# Fitting a minibinder to a blowfly acetyltransferase

A tyrosine stands out from a helix of our target, arylalkylamine N-acetyltransferase-like 2 from Calliphoridae. A phenylalanine and two arginines share that helix, and loops complete the site. We approach it with a 94-residue minibinder. Every structure and binding outcome here is computed, and none is measured.

Target sequence: MSADDIVIRVVQPHEYEQVVQFIIDHFYRDEPLCSSEPKVVPGETDRADIMECLKGGTSILAMQIKENGEEELVGVNVGVPKDPSSVDKYFKNAEKEGNTKYGQVLKFLGVANRQADLFNRYGVDKLFYSFMSCVTPTCRGRNLGTRLKEELMALAKKLGYKLVTVDCSSFYSARLCKRMGWDVANFIAYSDYKDENGQVVFPNIPPPHEGLTTLAVRV

Starting binder: MSSNGYFNGEEVLEYLEERKEELAPLFTENGQELAFSMLKGLVDMYGGDSAEYFFEDAFLLVDKYKDKLFKSEEAHQAFKEVLQFLKEEQEAAQ

Backbone model:
Amino acid sequence: MSADDIVIRVVQPHEYEQVVQFIIDHFYRDEPLCSSEPKVVPGETDRADIMECLKGGTSILAMQIKENGEEELVGVNVGVPKDPSSVDKYFKNAEKEGNTKYGQVLKFLGVANRQADLFNRYGVDKLFYSFMSCVTPTCRGRNLGTRLKEELMALAKKLGYKLVTVDCSSFYSARLCKRMGWDVANFIAYSDYKDENGQVVFPNIPPPHEGLTTLAVRV
Amino acid sequence: MSSNGYFNGEEVLEYLEERKEELAPLFTENGQELAFSMLKGLVDMYGGDSAEYFFEDAFLLVDKYKDKLFKSEEAHQAFKEVLQFLKEEQEAAQ
Repeated sequence: MSADDIVIRVVQPHEYEQVVQFIIDHFYRDEPLCSSEPKVVPGETDRADIMECLKGGTSILAMQIKENGEEELVGVNVGVPKDPSSVDKYFKNAEKEGNTKYGQVLKFLGVANRQADLFNRYGVDKLFYSFMSCVTPTCRGRNLGTRLKEELMALAKKLGYKLVTVDCSSFYSARLCKRMGWDVANFIAYSDYKDENGQVVFPNIPPPHEGLTTLAVRV
Repeated sequence: MSSNGYFNGEEVLEYLEERKEELAPLFTENGQELAFSMLKGLVDMYGGDSAEYFFEDAFLLVDKYKDKLFKSEEAHQAFKEVLQFLKEEQEAAQ
């Protein structure tokens, strides 16, 4: 199969800054929790957090090869190893953020992962988390979402993980993972996620996004 | 390699956009924009995949959101007939 102009591989250290900028440019604009009002605006803290994840060497990118041999970064899937302490870290980090949109998102992820109870549910003491995934608009429709996740799963298996998981805030990404055969471990509808006053925490997320889906696949 | 191993979602979106005024009476005030937005999201997700995945989820979404999208049950069914026509056209092109 020699006609495909897309190369999918592990992100290398000399590419980290390029990948950070790509995520800043594409992820926050499209991800439903970050892009709904009030929007999450990425800053230096977000850049540093992404860089720390990349330094783990557990992330996948897609490069489109131009006819002149130049490479263009067109997709990323950031992988993050996790252990049982990761659930408490969501709540701890949310507390540090205080009453901000990002703090509310972190708490929500904590609630969802506590409900999913992934380590007990699947009998594992570590897992490989698909954290941030984005594809440039010009290469959407090339099946890159699936291809990146397949390569991330292969990397996780190579590294000795038995379970890969994701939290999908989008209808589309959840459908993609379901069609790939991933198991649905948890779902929280946005309309059911309310604060102590009975108010929906994320009231401005548009259709067809209806909730946060936690999915998992054994590798 | 089949001559038609590629789903062309852009042709589906173009068909609908070209007939936007013809189709407008089926939709509520904001329903057409929402429907087209959701179908564009599916094209973005399923571009090189089979038409089967796209249309299965398109039918799912127009059924799930029918009260927001369509003025009546008759309008809902009429739009599903448009989707079925487009599905058959994509299948015939395979």

Edits are always to the binder, and residues numbered above 94 always belong to the target. Each variant is built from, and compared with, the baseline, meaning the best design so far.

## The two helices facing the target

Q: What is the predicted effect of M38G on binding?

A: Negative, and strongly so. M38, in binder helix 2, rests against target P208 and makes a backbone hydrogen bond to Y172. Glycine keeps the bond but has no side chain to cover the proline. The lost packing probably matters, and glycine may also loosen the helix.

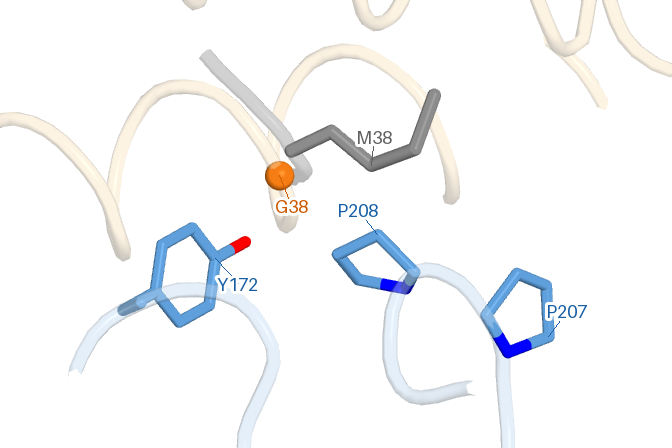
M38G near target Y172, P207 and P208, with the old side chain in gray, the new residue in orange and the target's residues in blue. Only one of the repeated predictions is pictured each time, with dashes for its possible hydrogen bonds; the text counts only contacts that most of the models share.

Q: Which way does predicted affinity move with D57Y and L61W together?

A: Sharply downward. In helix 3, D57 forms salt bridges with R175 and R179, while L61 lies against F171 and P208. The variant cannot be placed reliably, so its contacts are unknown. Lost charge and added bulk are both plausible causes.

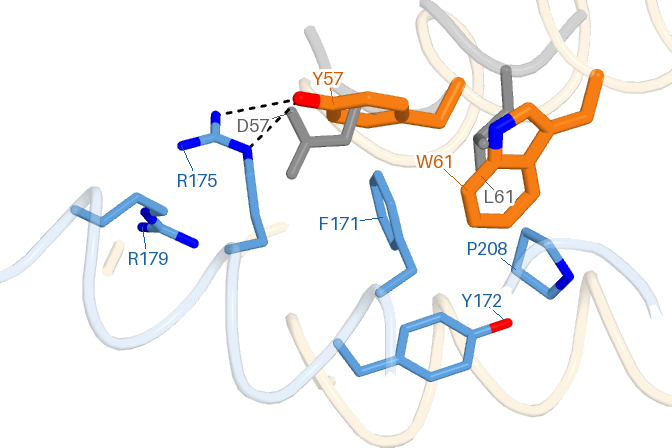
L61W and D57Y with target F171, Y172, R175, R179 and P208.

Q: Does K64E damage modelled binding?

A: It doesn't; binding is expected to stay about level. K64 touches E210 and forms a salt bridge with it, whereas glutamate finds no lasting partner. Elsewhere, D57 gains packing against R175. The bridge to E210 seems dispensable, but with no clear gain we keep the starting baseline.

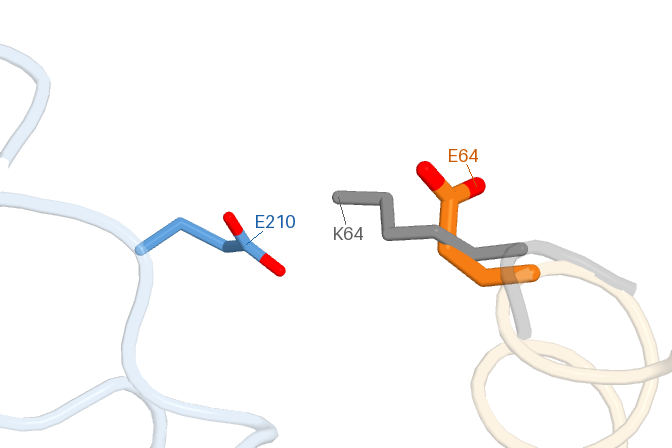
K64E beside target E210.

Q: What do K40E and L60Y together do to predicted binding?

A: They improve it. K40 in helix 2 has no stable contact, but E40 lies against the loop residue R140 and pairs with its charge. Y60 covers F171, as leucine does. Binder E10 also gains a salt bridge to R140, V43 packs against that arginine, and the G47 backbone hydrogen-bonds to N143. Better charge matching is a likely explanation, though neither edit is tested alone. Both enter the baseline.

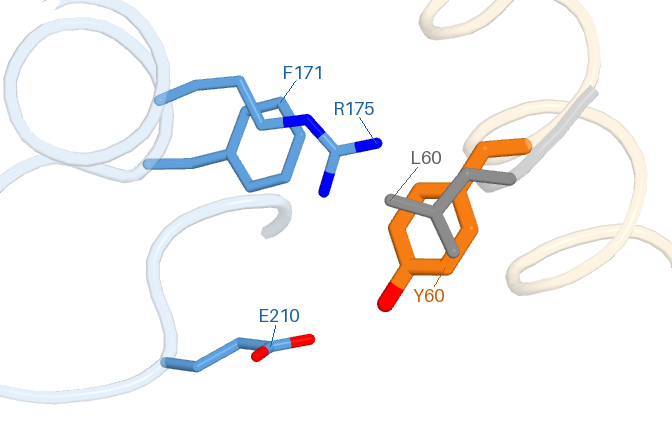
L60Y with target F171, R175 and E210.

## Around the target's Y172

Q: Where does M38Y take the computed affinity?

A: Downward. Tyrosine retains the backbone bond to Y172 and reaches P207 as well as P208. However, binder L34 loses P207, and D57 stops packing against R175. Together with glycine's result, this suggests a space suited to a flexible side chain of moderate size.

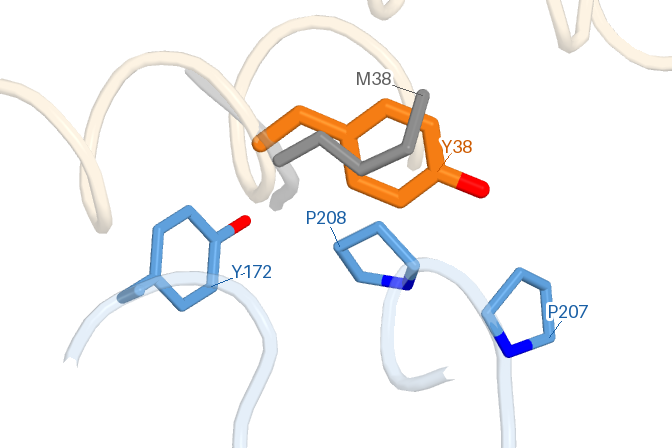
M38Y beside target Y172, P207 and P208.

Q: Is G41F expected to harm binding?

A: It is; predicted binding suffers. G41 only grazes Y172, while phenylalanine packs against it. Meanwhile M38 loses its backbone bond to Y172, and E40 and V43 lose their packing on R140. The ring may act as a wedge where the helix needs to lie close.

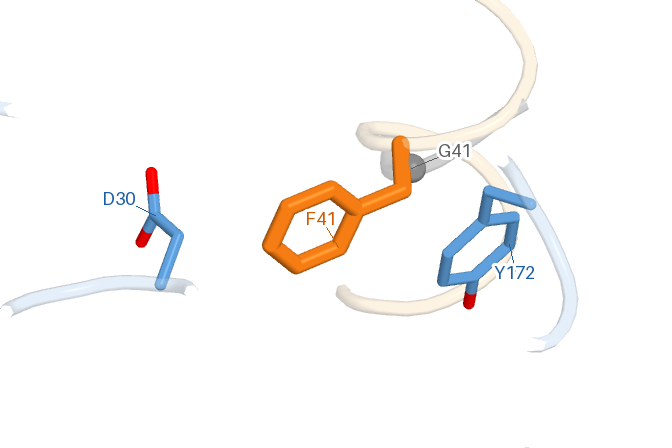
G41F with the target's D30 and Y172.

Q: How does M45I affect modelled binding?

A: Positively. Methionine touches Y172, R175 and L176, while isoleucine here touches only Y172, so the contacts do not explain the gain. Perhaps a shorter, branched side chain gives up less freedom on binding. I45 joins the baseline.

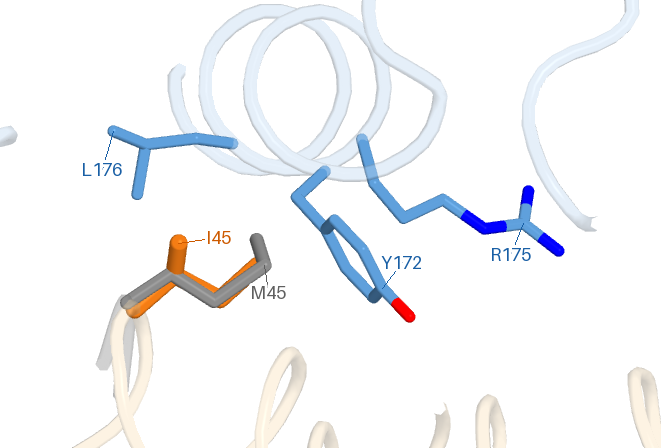
M45I with target Y172, R175 and L176.

## The arginines and the aromatic patch

Q: In which direction do D44N and D57K move predicted affinity?

A: Far downward. D44 forms a salt bridge with R140, and D57 with R175 and R179. The variant has no dependable bound structure. One edit removes a negative charge and the other puts a positive one opposite two arginines, so electrostatics is a reasonable suspect, although we cannot divide the blame.

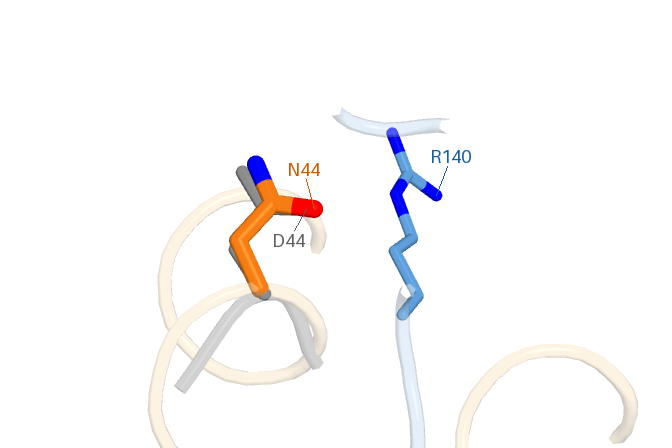
D44N near target R140, with the variant laid onto the earlier design's pose.

Q: Do E40F and L61V together damage computed binding?

A: They do; it is predicted to weaken. F40 gives up both the salt bridge and the packing with R140. V61 still meets F171 but no longer reaches P208, and the G47 bond to N143 disappears. Either edit could account for the decline.

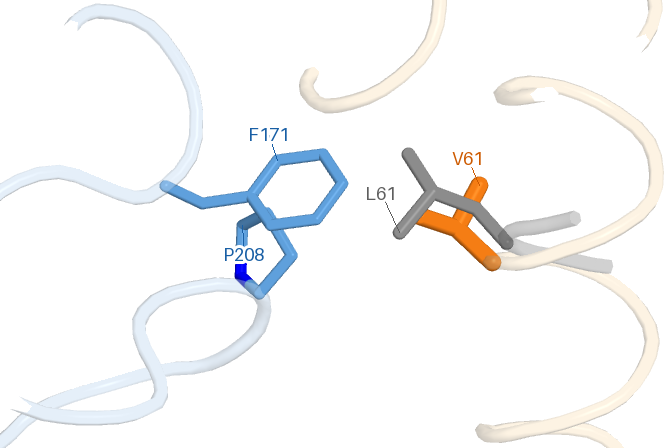
L61V beside target F171 and P208.

Q: What is the expected effect of L42V on binding?

A: Strongly negative. Both leucine and valine contact Y172, but E40 loses its packing against R140 and G47 its bond to N143. These changes hardly explain so large a drop. Valine is shorter and less comfortable in a helix, so it may alter how helix 2 sits.

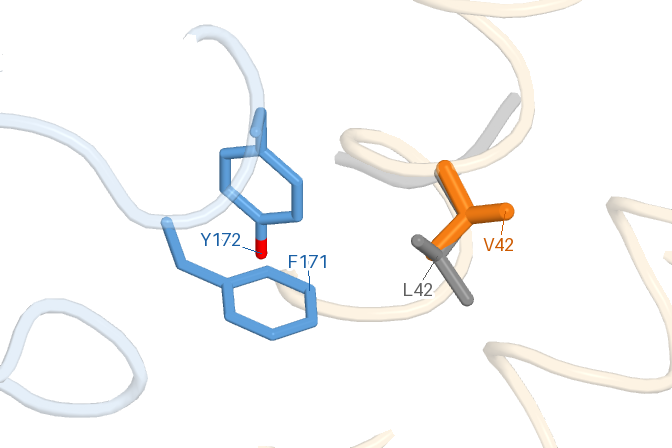
L42V next to target F171 and Y172.

## Beside R179 and the proline loop

Q: Which way does modelled affinity go with Y46F?

A: Downward. Y46, at the end of helix 2, leans on R179 and hydrogen-bonds to it. Phenylalanine preserves the packing but lacks the hydroxyl. With no other contact changing, we can reasonably infer that the hydrogen bond contributes.

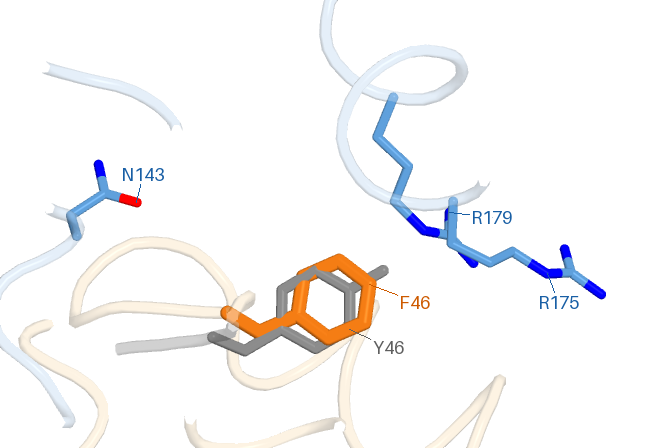
Y46F with target N143, R175 and R179.

Q: Does Y65F hurt predicted binding?

A: It doesn't; the prediction is about the same. In this baseline, Y65 of helix 3 lies against P207 and P208, and phenylalanine does likewise. Aromatic faces pack well on proline rings, so the hydroxyl seems unnecessary here. The baseline retains tyrosine.

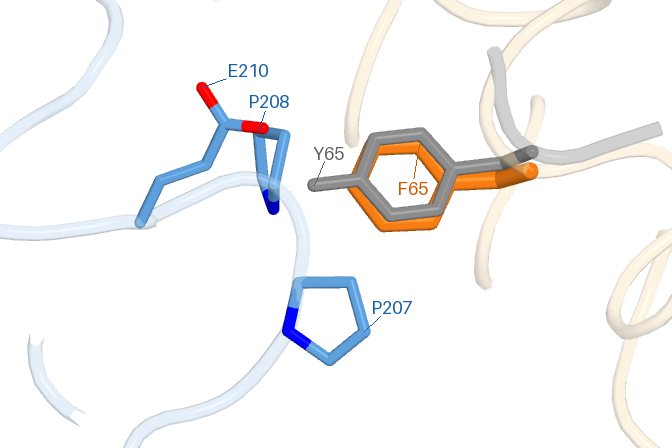
Y65F near target P207, P208 and E210.

Q: What is the computed effect of I45F with Y46F on binding?

A: Negative. F45 extends beyond Y172 to S173 and L176, F46 packs against R175, L176 and R179, and Y53 gains a backbone bond to R179. Yet the hydrogen bonds from position 46 to R179 and from G47 to N143 are gone. Y46F already does worse alone, so we learn only that the larger residue at 45 fails to rescue it.

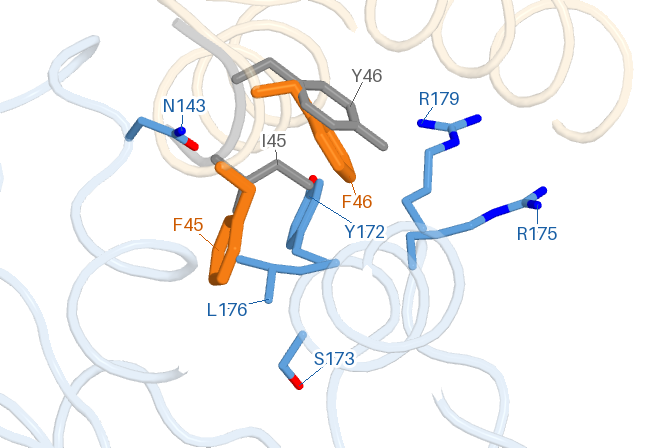
Y46F and I45F among target N143, Y172, S173, R175, L176 and R179.

Q: Where does predicted affinity head with Y46T and Y65H?

A: Downward. T46 hydrogen-bonds to R179 without tyrosine's packing, while H65 still covers both prolines. I45 picks up contacts with R179, but E56 loses its salt bridge there, E40 its packing on R140, and G47 its bond to N143. Position 46 may need both ring and hydroxyl, though the histidine could share responsibility.

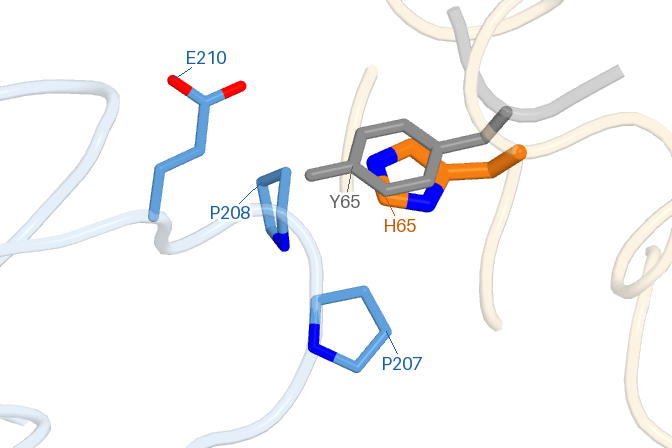
Y65H with target P207, P208 and E210.

## The binder's loop and the start of helix 3

Q: Does D49N damage modelled binding?

A: It doesn't; binding is predicted to improve. D49, in the loop between helices 2 and 3, has no settled target partner. Asparagine packs against N143 and hydrogen-bonds to both N143 and T146, while the G47 bond to N143 becomes backbone to backbone. An amide can donate hydrogen bonds as well as accept them, which probably suits this polar patch better than a carboxylate. N49 enters the baseline.

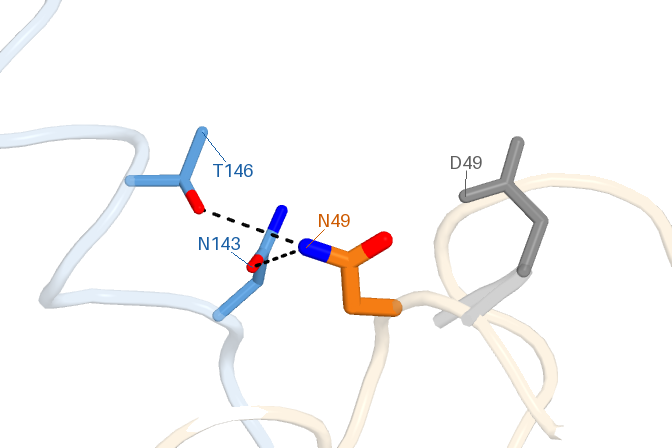
D49N beside target N143 and T146, with the old binder laid onto the new pose.

Q: What effect is G48S predicted to have on binding?

A: A negative one. G48 lightly brushes G141 and N143, and serine brushes only G141. Its neighbours lose hydrogen bonds, G47 to N143 and N49 to T146. Glycine likely permits a loop shape that lines up those bonds.

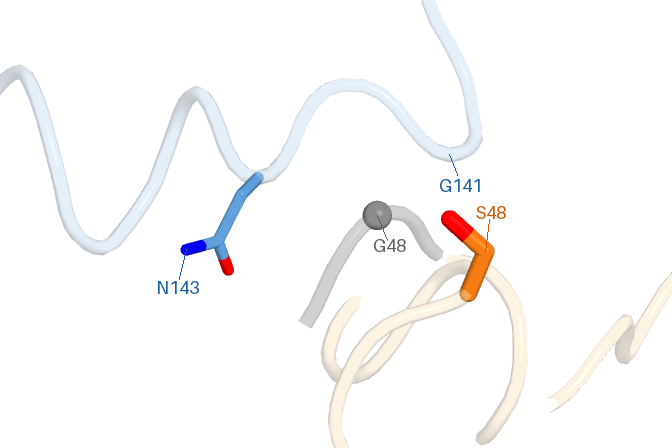
G48S near target G141 and N143.

Q: Which direction does computed affinity take with Y53Q?

A: Steeply downward. Glutamine still touches R179, as tyrosine does, but E56 loses its salt bridge to that arginine. N49 also loses its packing on N143 and its bond to T146. The ring may brace both R179 and the nearby binder loop.

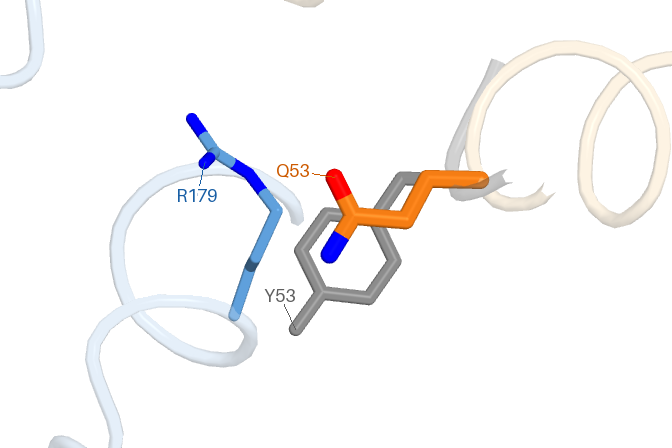
Y53Q beside target R179.

## The whole interface

The best design carries K40E, M45I, D49N and L60Y, and is predicted to bind far better than the starting one.

Final binder: MSSNGYFNGEEVLEYLEERKEELAPLFTENGQELAFSMLEGLVDIYGGNSAEYFFEDAFYLVDKYKDKLFKSEEAHQAFKEVLQFLKEEQEAAQ

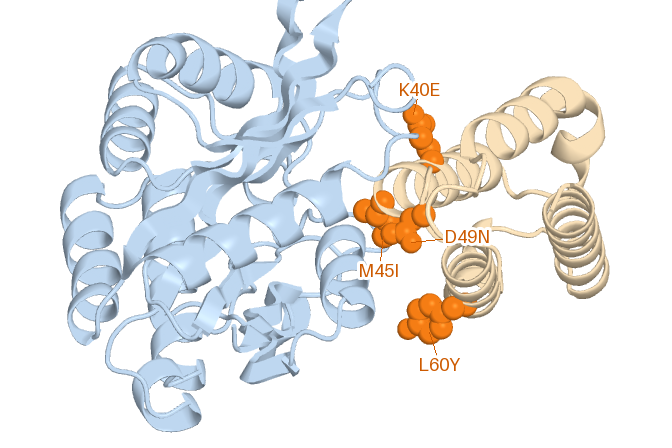
The final complex, with the target in pale blue, the binder in pale orange and side chains that differ from the start as orange spheres.

So what does this target want? The predictions favor acidic side chains facing its arginines: binder E10, E40 and D44 around R140, E56 at R179, and D57 between R175 and R179. They also favor tyrosines at 46 and 53 against R179, with the hydroxyl retained at 46.

Across F171, Y172 and the prolines, they favor hydrophobic residues of the appropriate shape: methionine at 38, leucine at 42 and isoleucine at 45. Y60 and L61 cover F171, though the evidence for each comes only from paired edits. Either tyrosine or phenylalanine serves at 65, and position 64 tolerates a charge reversal. At the target's N143 and T146, the preference is for an amide at 49 with glycine just before it.

The predictions argue against adding bulk at 41, shortening 38 or 42, removing the ring at 53, or replacing the acids that face the arginines. They also discourage adding packing at the expense of neighbouring hydrogen bonds.